Designing an antibody against a Devosia DUF6894 protein

Our target is a DUF6894 domain-containing protein from Devosia: MPRYFFHVRDGQYLPDLSGTLCESDEQARAQAISAASEMIVQLGARFFDLRGWQMRVEEEGGRPLFTLYFSGLIVAAE

We start from this antibody Fv, numbered sequentially along each chain: VH: QVQLVQSGAEVKKPGASVKVSCKASGYTFTTYGISWVRQAPGQGLEWMGVIYRGGITNYAQKLQGRVTMTTDTSTSTAYMELRSLRSDDTAVYYCARIGSSGKIVWGQGTTVTVSS VL: DIQMTQSPSSLSASVGDRVTITCRASEDIDFFLSWYQQKPGKAPKLLIYAAKILDTGVPSRFSGSGSGTDFTLTISSLQPEDFATYYCQQRFDGYTFGQGTKLEIK

In silico complex, binder last:
Amino acid sequence: MPRYFFHVRDGQYLPDLSGTLCESDEQARAQAISAASEMIVQLGARFFDLRGWQMRVEEEGGRPLFTLYFSGLIVAAE
Amino acid sequence: QVQLVQSGAEVKKPGASVKVSCKASGYTFTTYGISWVRQAPGQGLEWMGVIYRGGITNYAQKLQGRVTMTTDTSTSTAYMELRSLRSDDTAVYYCARIGSSGKIVWGQGTTVTVSS
Amino acid sequence: DIQMTQSPSSLSASVGDRVTITCRASEDIDFFLSWYQQKPGKAPKLLIYAAKILDTGVPSRFSGSGSGTDFTLTISSLQPEDFATYYCQQRFDGYTFGQGTKLEIK
């Protein structure tokens, strides 16, 4: 069962040192969405203080799969 | 201890092919990718391509069509074959173990000389 | 392929000098940038990965900075053993190198 790494950037680089076993690339995509949702919820309103939030997913051997990007823009008069 | 041991030096004629081997030890071979890099005399490092778990490859655009990278998991050995050799393919060829951490382990290098 | 451009191509400096080498990627590579040192006849040695993280055993006079497309390697006080060629390498898509920066004794 392959191991996948979910590296986060939320203004700083937060490497995934442990990784997660997933049966397939498809399961890694689902795991990424689940993990990102939890992490963004934990940020709460501070999410809007970031210059974007990213998660890059790679398998243990270095093969890249995808990057998730999340950002929010507060629409302001100033 | 992680180690990559490459095959010996080769002398080839233009138009021939060369296949360099890279035998890995000290880790679970199938876990990590193997990247291949060459360096012509007095020149910089040139990435050639990579082979990942399951035989998935990504080749440098310049070499697409001339290079084939394979592995033999039963012997923990990676191979790089370069076909239709030219004199400007003269270089030291390195294999390197790569992974998601960004850490790297290099082989000792294999000199390939292409001359008429 | 992602192109990596280093500056300068060569540099002369004295022991004790502060040296800065830059690397620019042709597209956003986030923090997936490594720096290598190479001495003649040897395989390259990893100095820094993830743009800023020193590899085990690398002296603290080496530092890396940058993200996105613009990256910098700094040696705060040159030592005699630092005269070598330095390469950046992107690890975002493929593993392409910059052309190298040769650091020579003045």

Every structure and binding change here is a computer prediction, not an experimental observation.

We begin with heavy-chain S100V. The serine rests against target F5 and E60 and hydrogen-bonds to H7 and E58. With valine, binding holds about steady, per the model. Valine keeps a backbone hydrogen bond with E60 and trades the side-chain bonds for packing against E58, apparently an even exchange. The starting design remains our baseline, the best so far.

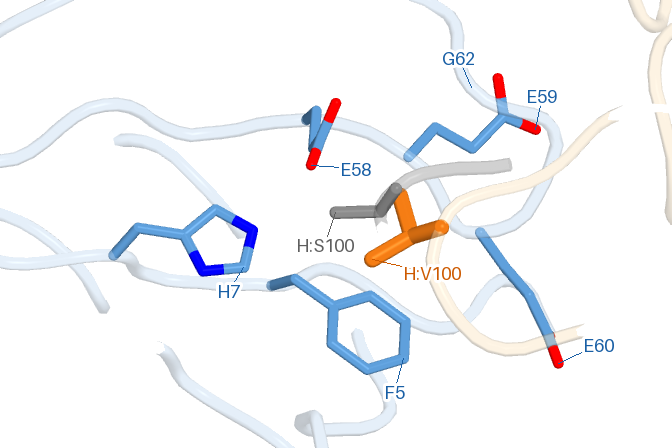
Heavy-chain S100V, with the old side chain gray, the new one orange, and target residues including F5, H7, E58 and E60 blue. Throughout, dashed lines are the polar contacts of just the one model drawn; a bond that most other predictions lack is treated as absent in the text.

Next come heavy-chain T31S and G99L. T31 touches target E60 and bonds backbone to backbone with G61, while G99 grazes target E60 through G62. This variant is predicted to associate far less readily than the baseline. It finds no reliable placement; leucine may crowd the target loop, but we cannot separate the mutations.

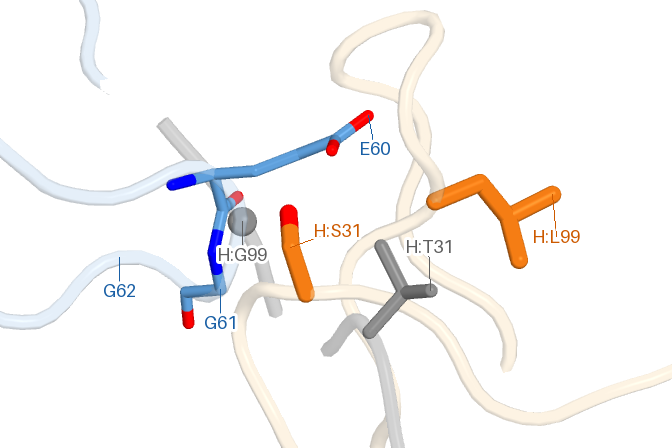
Heavy-chain T31S and G99L, laid onto the earlier pose beside target E60, G61 and G62.

Now take heavy-chain Y32W and R53P. Y32 brushes target E60 and G61, and R53 lies against target P2 and forms a salt bridge with E59. When modeled, the pair appears to impair binding severely. The binding geometry is uncertain. Proline removes a charge and restricts the backbone, tryptophan adds bulk, and either could be responsible.

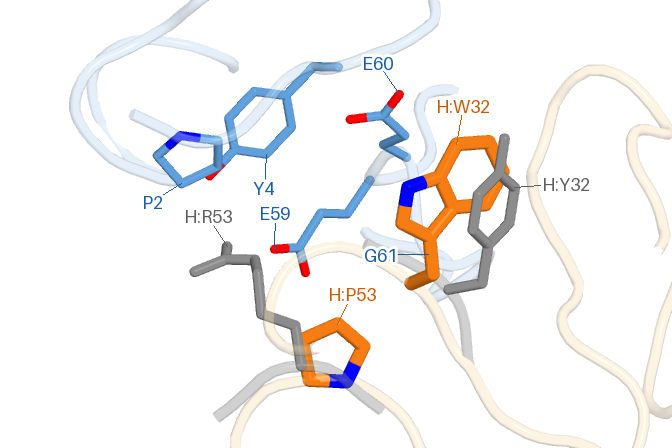
Heavy-chain Y32W and R53P near target P2, E59, E60 and G61.

We try heavy-chain S100K, replacing the serine that bonds to target H7 and E58. Binding drops sharply, per the model. No dependable complex emerges. Lysine's charge complements the nearby glutamates, so its length may be the difficulty.

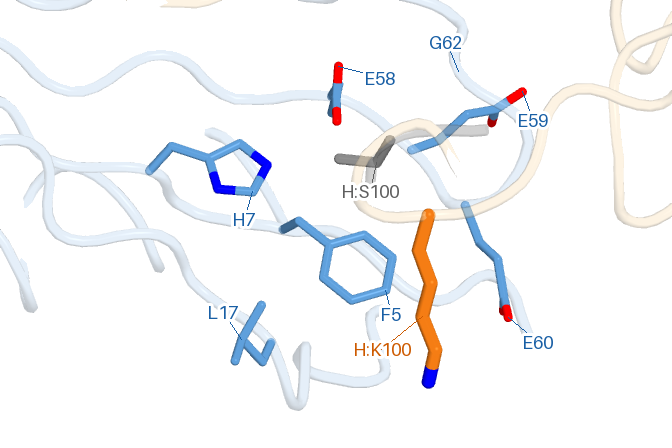
Heavy-chain S100K among target F5, H7, L17, E58 and E60.

Heavy-chain G33A and S100H change that same serine and a glycine whose backbone bonds to target G61. The variant is expected to associate much less readily than the baseline. Alanine only skims G61, and histidine still meets target F5 but lacks the bonds to H7 and E58. Either loss could matter, despite a new hydrogen bond from heavy-chain Y32 to target E60.

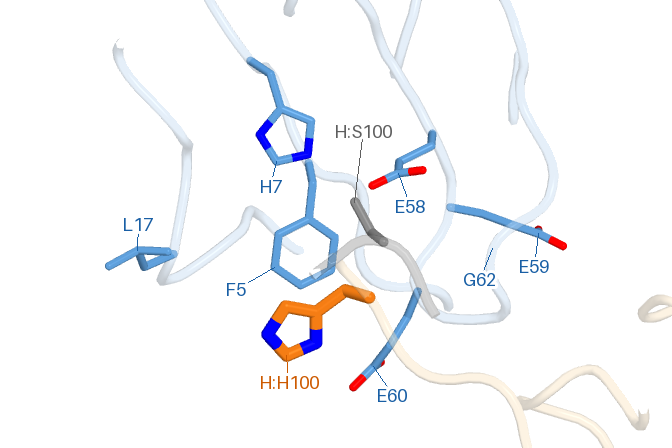
Heavy-chain S100H among target F5, H7, E58 and E60.

Now we combine heavy-chain S100V with light-chain D30E. The serine bonds to target H7 and E58, and the aspartate forms a salt bridge with target R9. In the model, this appears to enhance binding.

Valine packs against target F5, E58 and E60. Light-chain E30 lies against target Y13, while light-chain D28 takes over the R9 bridge and hydrogen-bonds to Y13. Since valine alone changes little, the gain probably comes from D30E rearranging these contacts, at least with valine present. Both mutations enter the baseline.

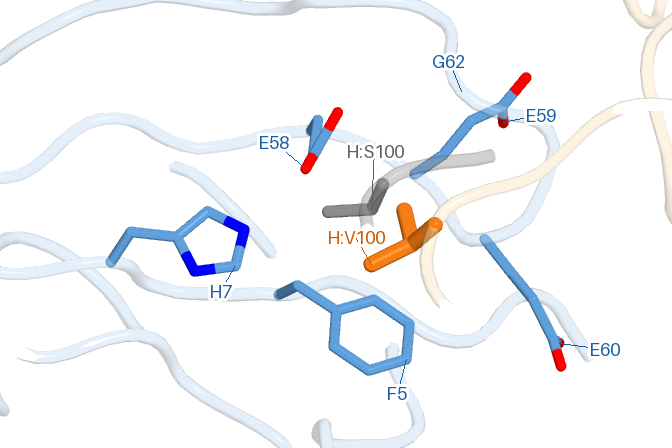
Heavy-chain S100V beside target F5, H7, E58 and E60.

Heavy-chain V100Y replaces the valine lying against target F5, E58 and E60. Predicted binding falls steeply. Tyrosine reaches target H7, L17 and the backbone of D16, but gives up E60, including the backbone bond. The ring probably pushes its own loop out of register, so touching new residues need not help.

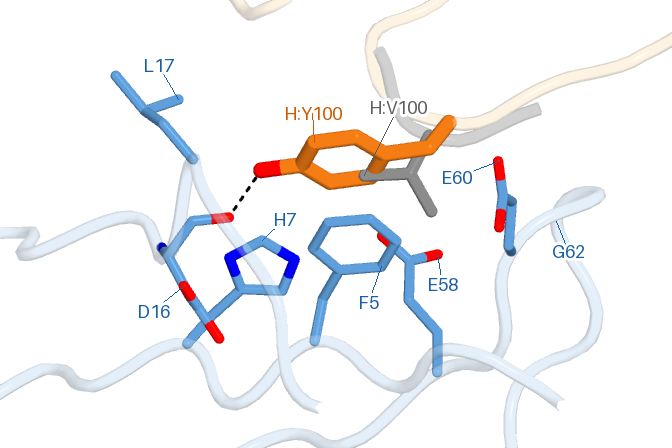
Heavy-chain V100Y with target F5, H7, D16, L17 and E58.

Consider light-chain I53V and F92E. I53 touches target L17, and F92 holds target R56 through packing and a backbone hydrogen bond. The variant is predicted to associate about as readily as the baseline. Those contacts persist, and glutamate adds a salt bridge to R56, perhaps offset by the cost of stripping water from the charges. We keep neither mutation.

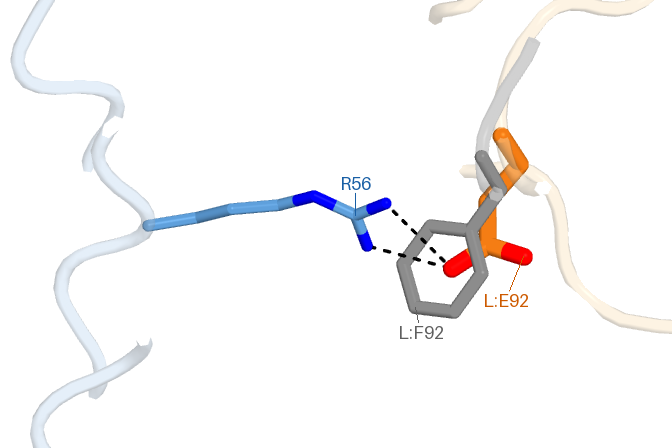
Light-chain F92E beside target R56.

Next are heavy-chain Y52F and light-chain F92V. The tyrosine lies along target G61 through P64, and the phenylalanine against target R56. Modeled together, they appear to weaken binding greatly. Without a trustworthy structure, we cannot tell whether the missing hydroxyl, the missing ring or both are responsible.

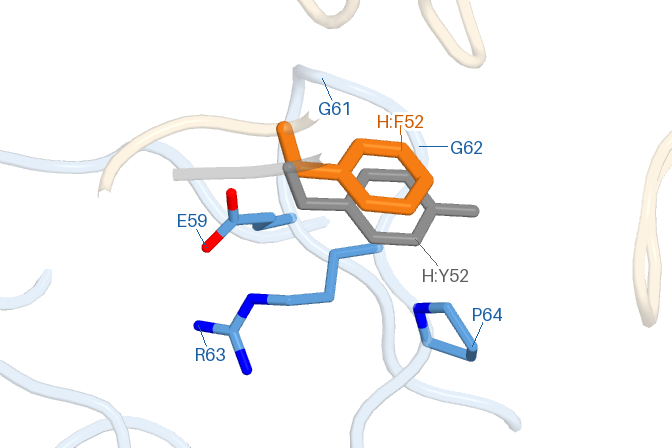
Heavy-chain Y52F alongside target G61, G62, R63 and P64.

We try heavy-chain V100R, where valine contacts target F5, E58 and E60. Binding plunges, according to the model. The antibody has no convincing position on the target. As with lysine, a long side chain seems not to fit, however suitable its charge.

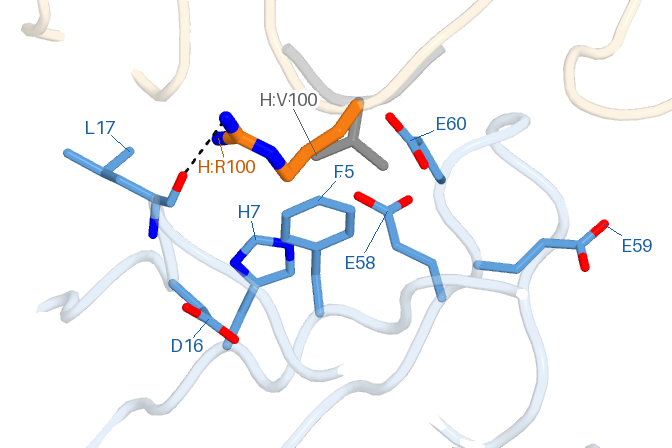
Heavy-chain V100R among target F5, H7, D16, E58 and E60.

Heavy-chain R53S comes with light-chain F32I. In the baseline, the arginine touches target E59, and the phenylalanine meets target H7 and R56. This variant is computed to associate far less readily. Its contacts are unresolved, but losing either a positive charge near E59 or a flat ring against R56 could be costly.

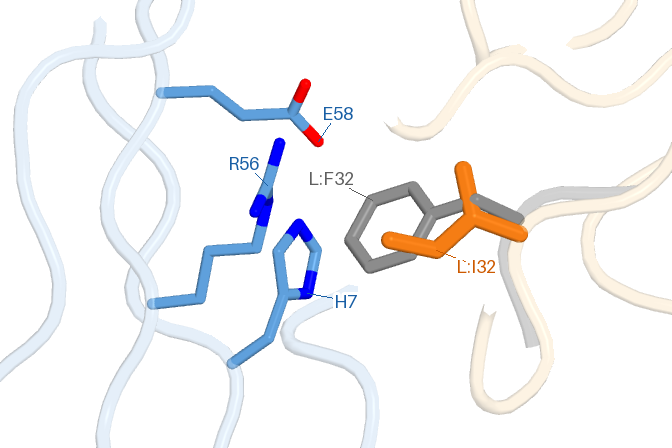
Light-chain F32I, laid onto the earlier pose near target H7, R56 and E58.

Light-chain R91P replaces an arginine that now forms a salt bridge with target E58. The modeled mutation appears to impair binding badly. No clear binding arrangement results. Proline cannot make that bridge, and it may also distort the loop that carries light-chain F92.

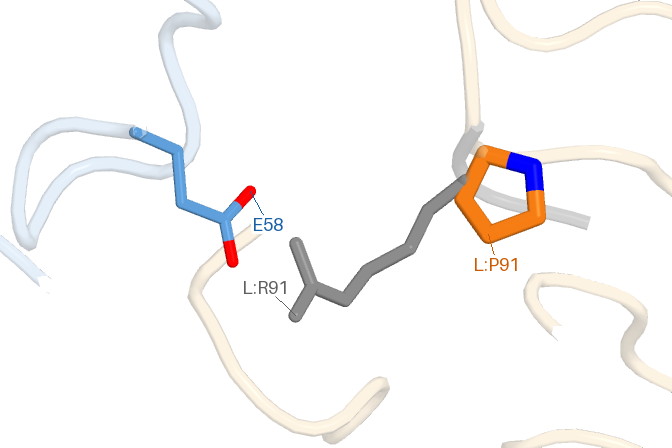
Light-chain R91P beside target E58.

Now we try heavy-chain Y52W and G99Y. Y52 covers target G61 through P64, and G99 lightly contacts target E60 through G62. Binding drops a long way, per the model. Tryptophan retains all but G61, and the new tyrosine meets E60, but heavy-chain T31 loses its hold on E60 and G61. Added bulk may be wedging the surfaces apart.

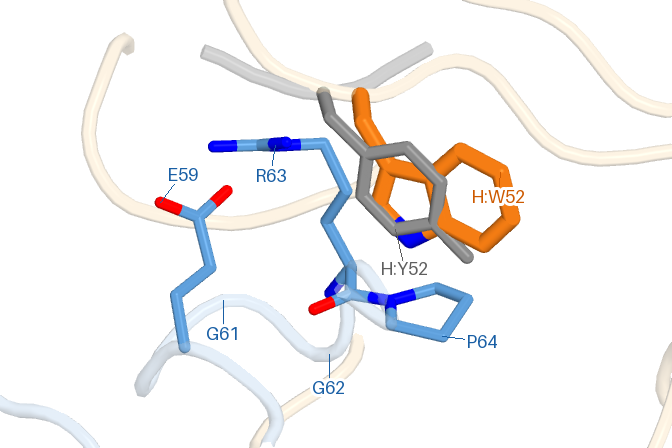
Heavy-chain Y52W alongside target G61, G62, R63 and P64.

Heavy-chain K103M and I104D alter CDR-H3 residues that have no lasting contact with the target. The variant is predicted to associate more readily than the baseline. Neither new residue engages the target steadily, and heavy-chain G33 loses its backbone bond to target G61, so the contacts do not explain the gain. We carry both mutations forward.

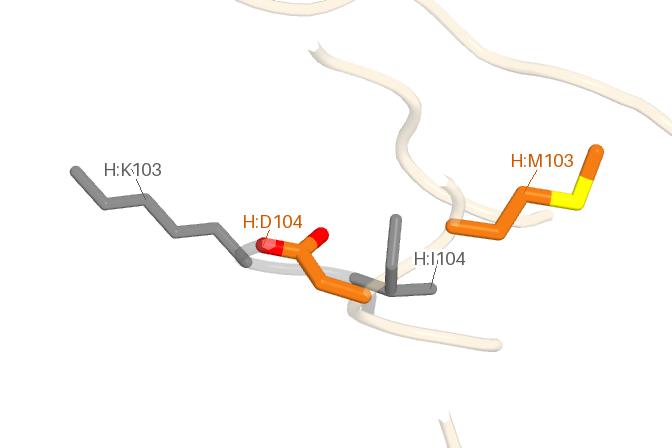
Heavy-chain K103M and I104D, with the old binder laid onto the new pose and no target residue close enough to draw.

Next we pair heavy-chain V100N with light-chain Y95L. The valine sits against target F5, E58 and E60, and the tyrosine hydrogen-bonds to the backbone of target G62. In the model, the pair appears to harm binding greatly. Asparagine recovers serine's bonds to target H7 and E58 but packs only against F5, while leucine makes no stable contact. Reduced packing or the missing tyrosine could account for it.

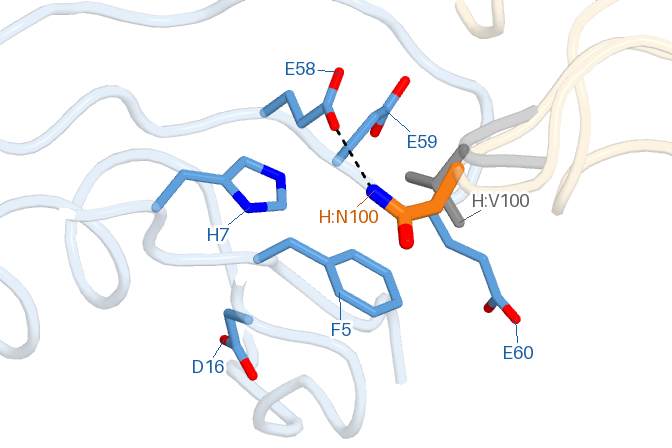
Heavy-chain V100N among target F5, H7, E58 and E60.

We try heavy-chain G33P with light-chain R91L. The glycine now just brushes target G61, and the arginine pairs with target E58. Computed binding falls sharply. The docking is unreliable. This is another replacement that removes the charge at light-chain 91, though a proline in the heavy-chain loop could be damaging by itself.

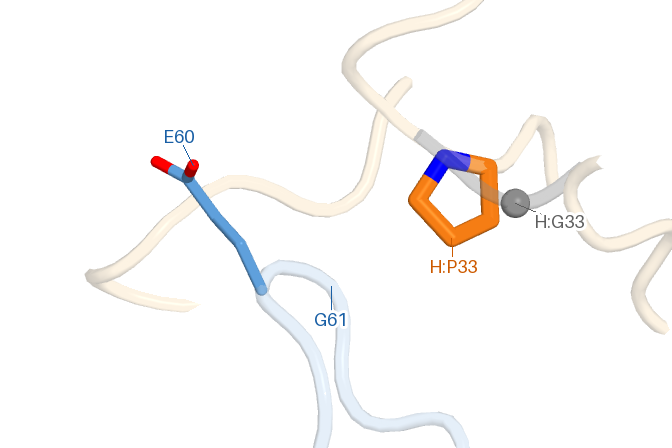
Heavy-chain G33P near target E60 and G61.

Heavy-chain Y32I changes a residue that only grazes target E60 and G61. The variant is expected to associate much less readily than the baseline. Isoleucine still skims G61, but heavy-chain T31 and V100 lose their backbone bonds to target G61 and E60, respectively. The tyrosine probably braces the loops that make those bonds.

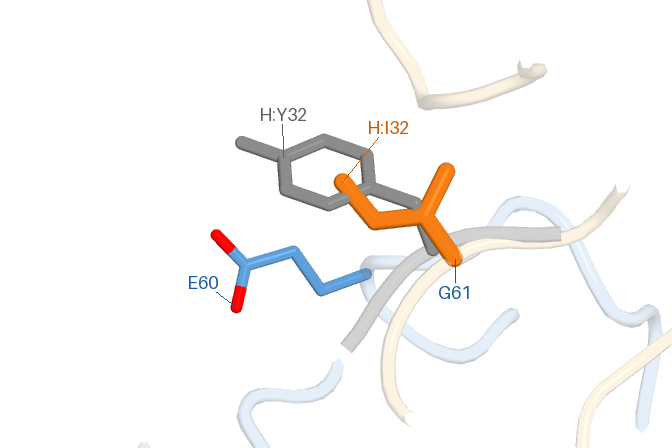
Heavy-chain Y32I near target E60 and G61.

Heavy-chain I98T replaces an isoleucine in glancing contact with target G61. When modeled, it appears to enhance binding. Threonine touches G61 just as lightly; elsewhere, heavy-chain R53 regains contact with target E59, and light-chain Y95 loses its bond to target G62. The interface may settle a little differently, but the contacts give no clear reason. The mutation joins the baseline.

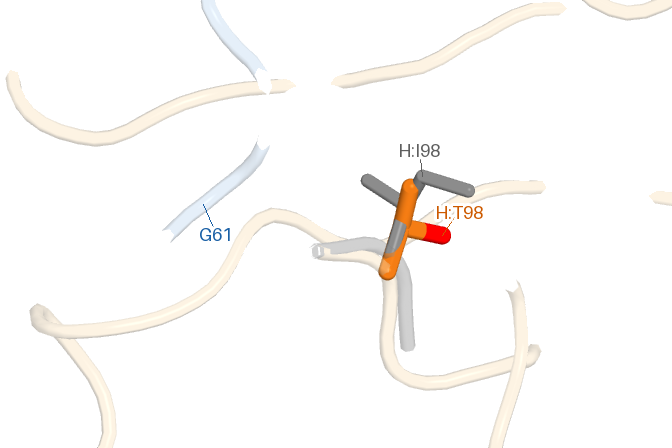
Heavy-chain I98T beside target G61.

Our best design therefore carries heavy-chain I98T, S100V, K103M and I104D with light-chain D30E. It is predicted to bind far better than the starting antibody, and its interface is modeled with confidence.

Here is its sequence: VH: QVQLVQSGAEVKKPGASVKVSCKASGYTFTTYGISWVRQAPGQGLEWMGVIYRGGITNYAQKLQGRVTMTTDTSTSTAYMELRSLRSDDTAVYYCARTGVSGMDVWGQGTTVTVSS VL: DIQMTQSPSSLSASVGDRVTITCRASEDIEFFLSWYQQKPGKAPKLLIYAAKILDTGVPSRFSGSGSGTDFTLTISSLQPEDFATYYCQQRFDGYTFGQGTKLEIK

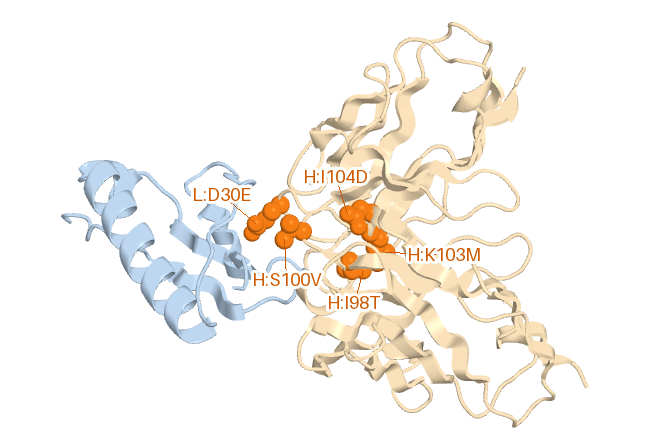
The whole final complex, with the target pale blue, the binder pale orange, and side chains that differ from the start as orange spheres.

So what does this target want? The predictions favor a close fit around its loop from E60 to P64. Heavy-chain T31 and V100 supply backbone hydrogen bonds, heavy-chain Y52 and I56 lie against the loop, and heavy-chain R53 meets target P2 and E59. Heavy-chain position 100 does best with a compact side chain such as valine or serine, and heavy-chain 32 with its tyrosine, probably as a support.

On the light chain, the favored design matches charges: acidic D28 and E30 face target R9, and basic R91 faces target E58. Aromatic rings provide the packing, with light-chain F31 against target H7, Y13 and P15, and light-chain F32 against target H7 and R56. Light-chain 92 holds target R56 through its backbone and appears to accept glutamate as well as phenylalanine.

The predictions argue against long or bulky residues at heavy-chain 100, isoleucine at heavy-chain 32 and proline at light-chain 91. Enlarging heavy-chain G33 or G99, or replacing heavy-chain Y52 or R53 or light-chain F32 or Y95, also looks risky, though that evidence comes only from paired mutations. And they favor threonine at heavy-chain 98 and the methionine and aspartate pair at 103 and 104, so loop residues with little or no target contact deserve attention too.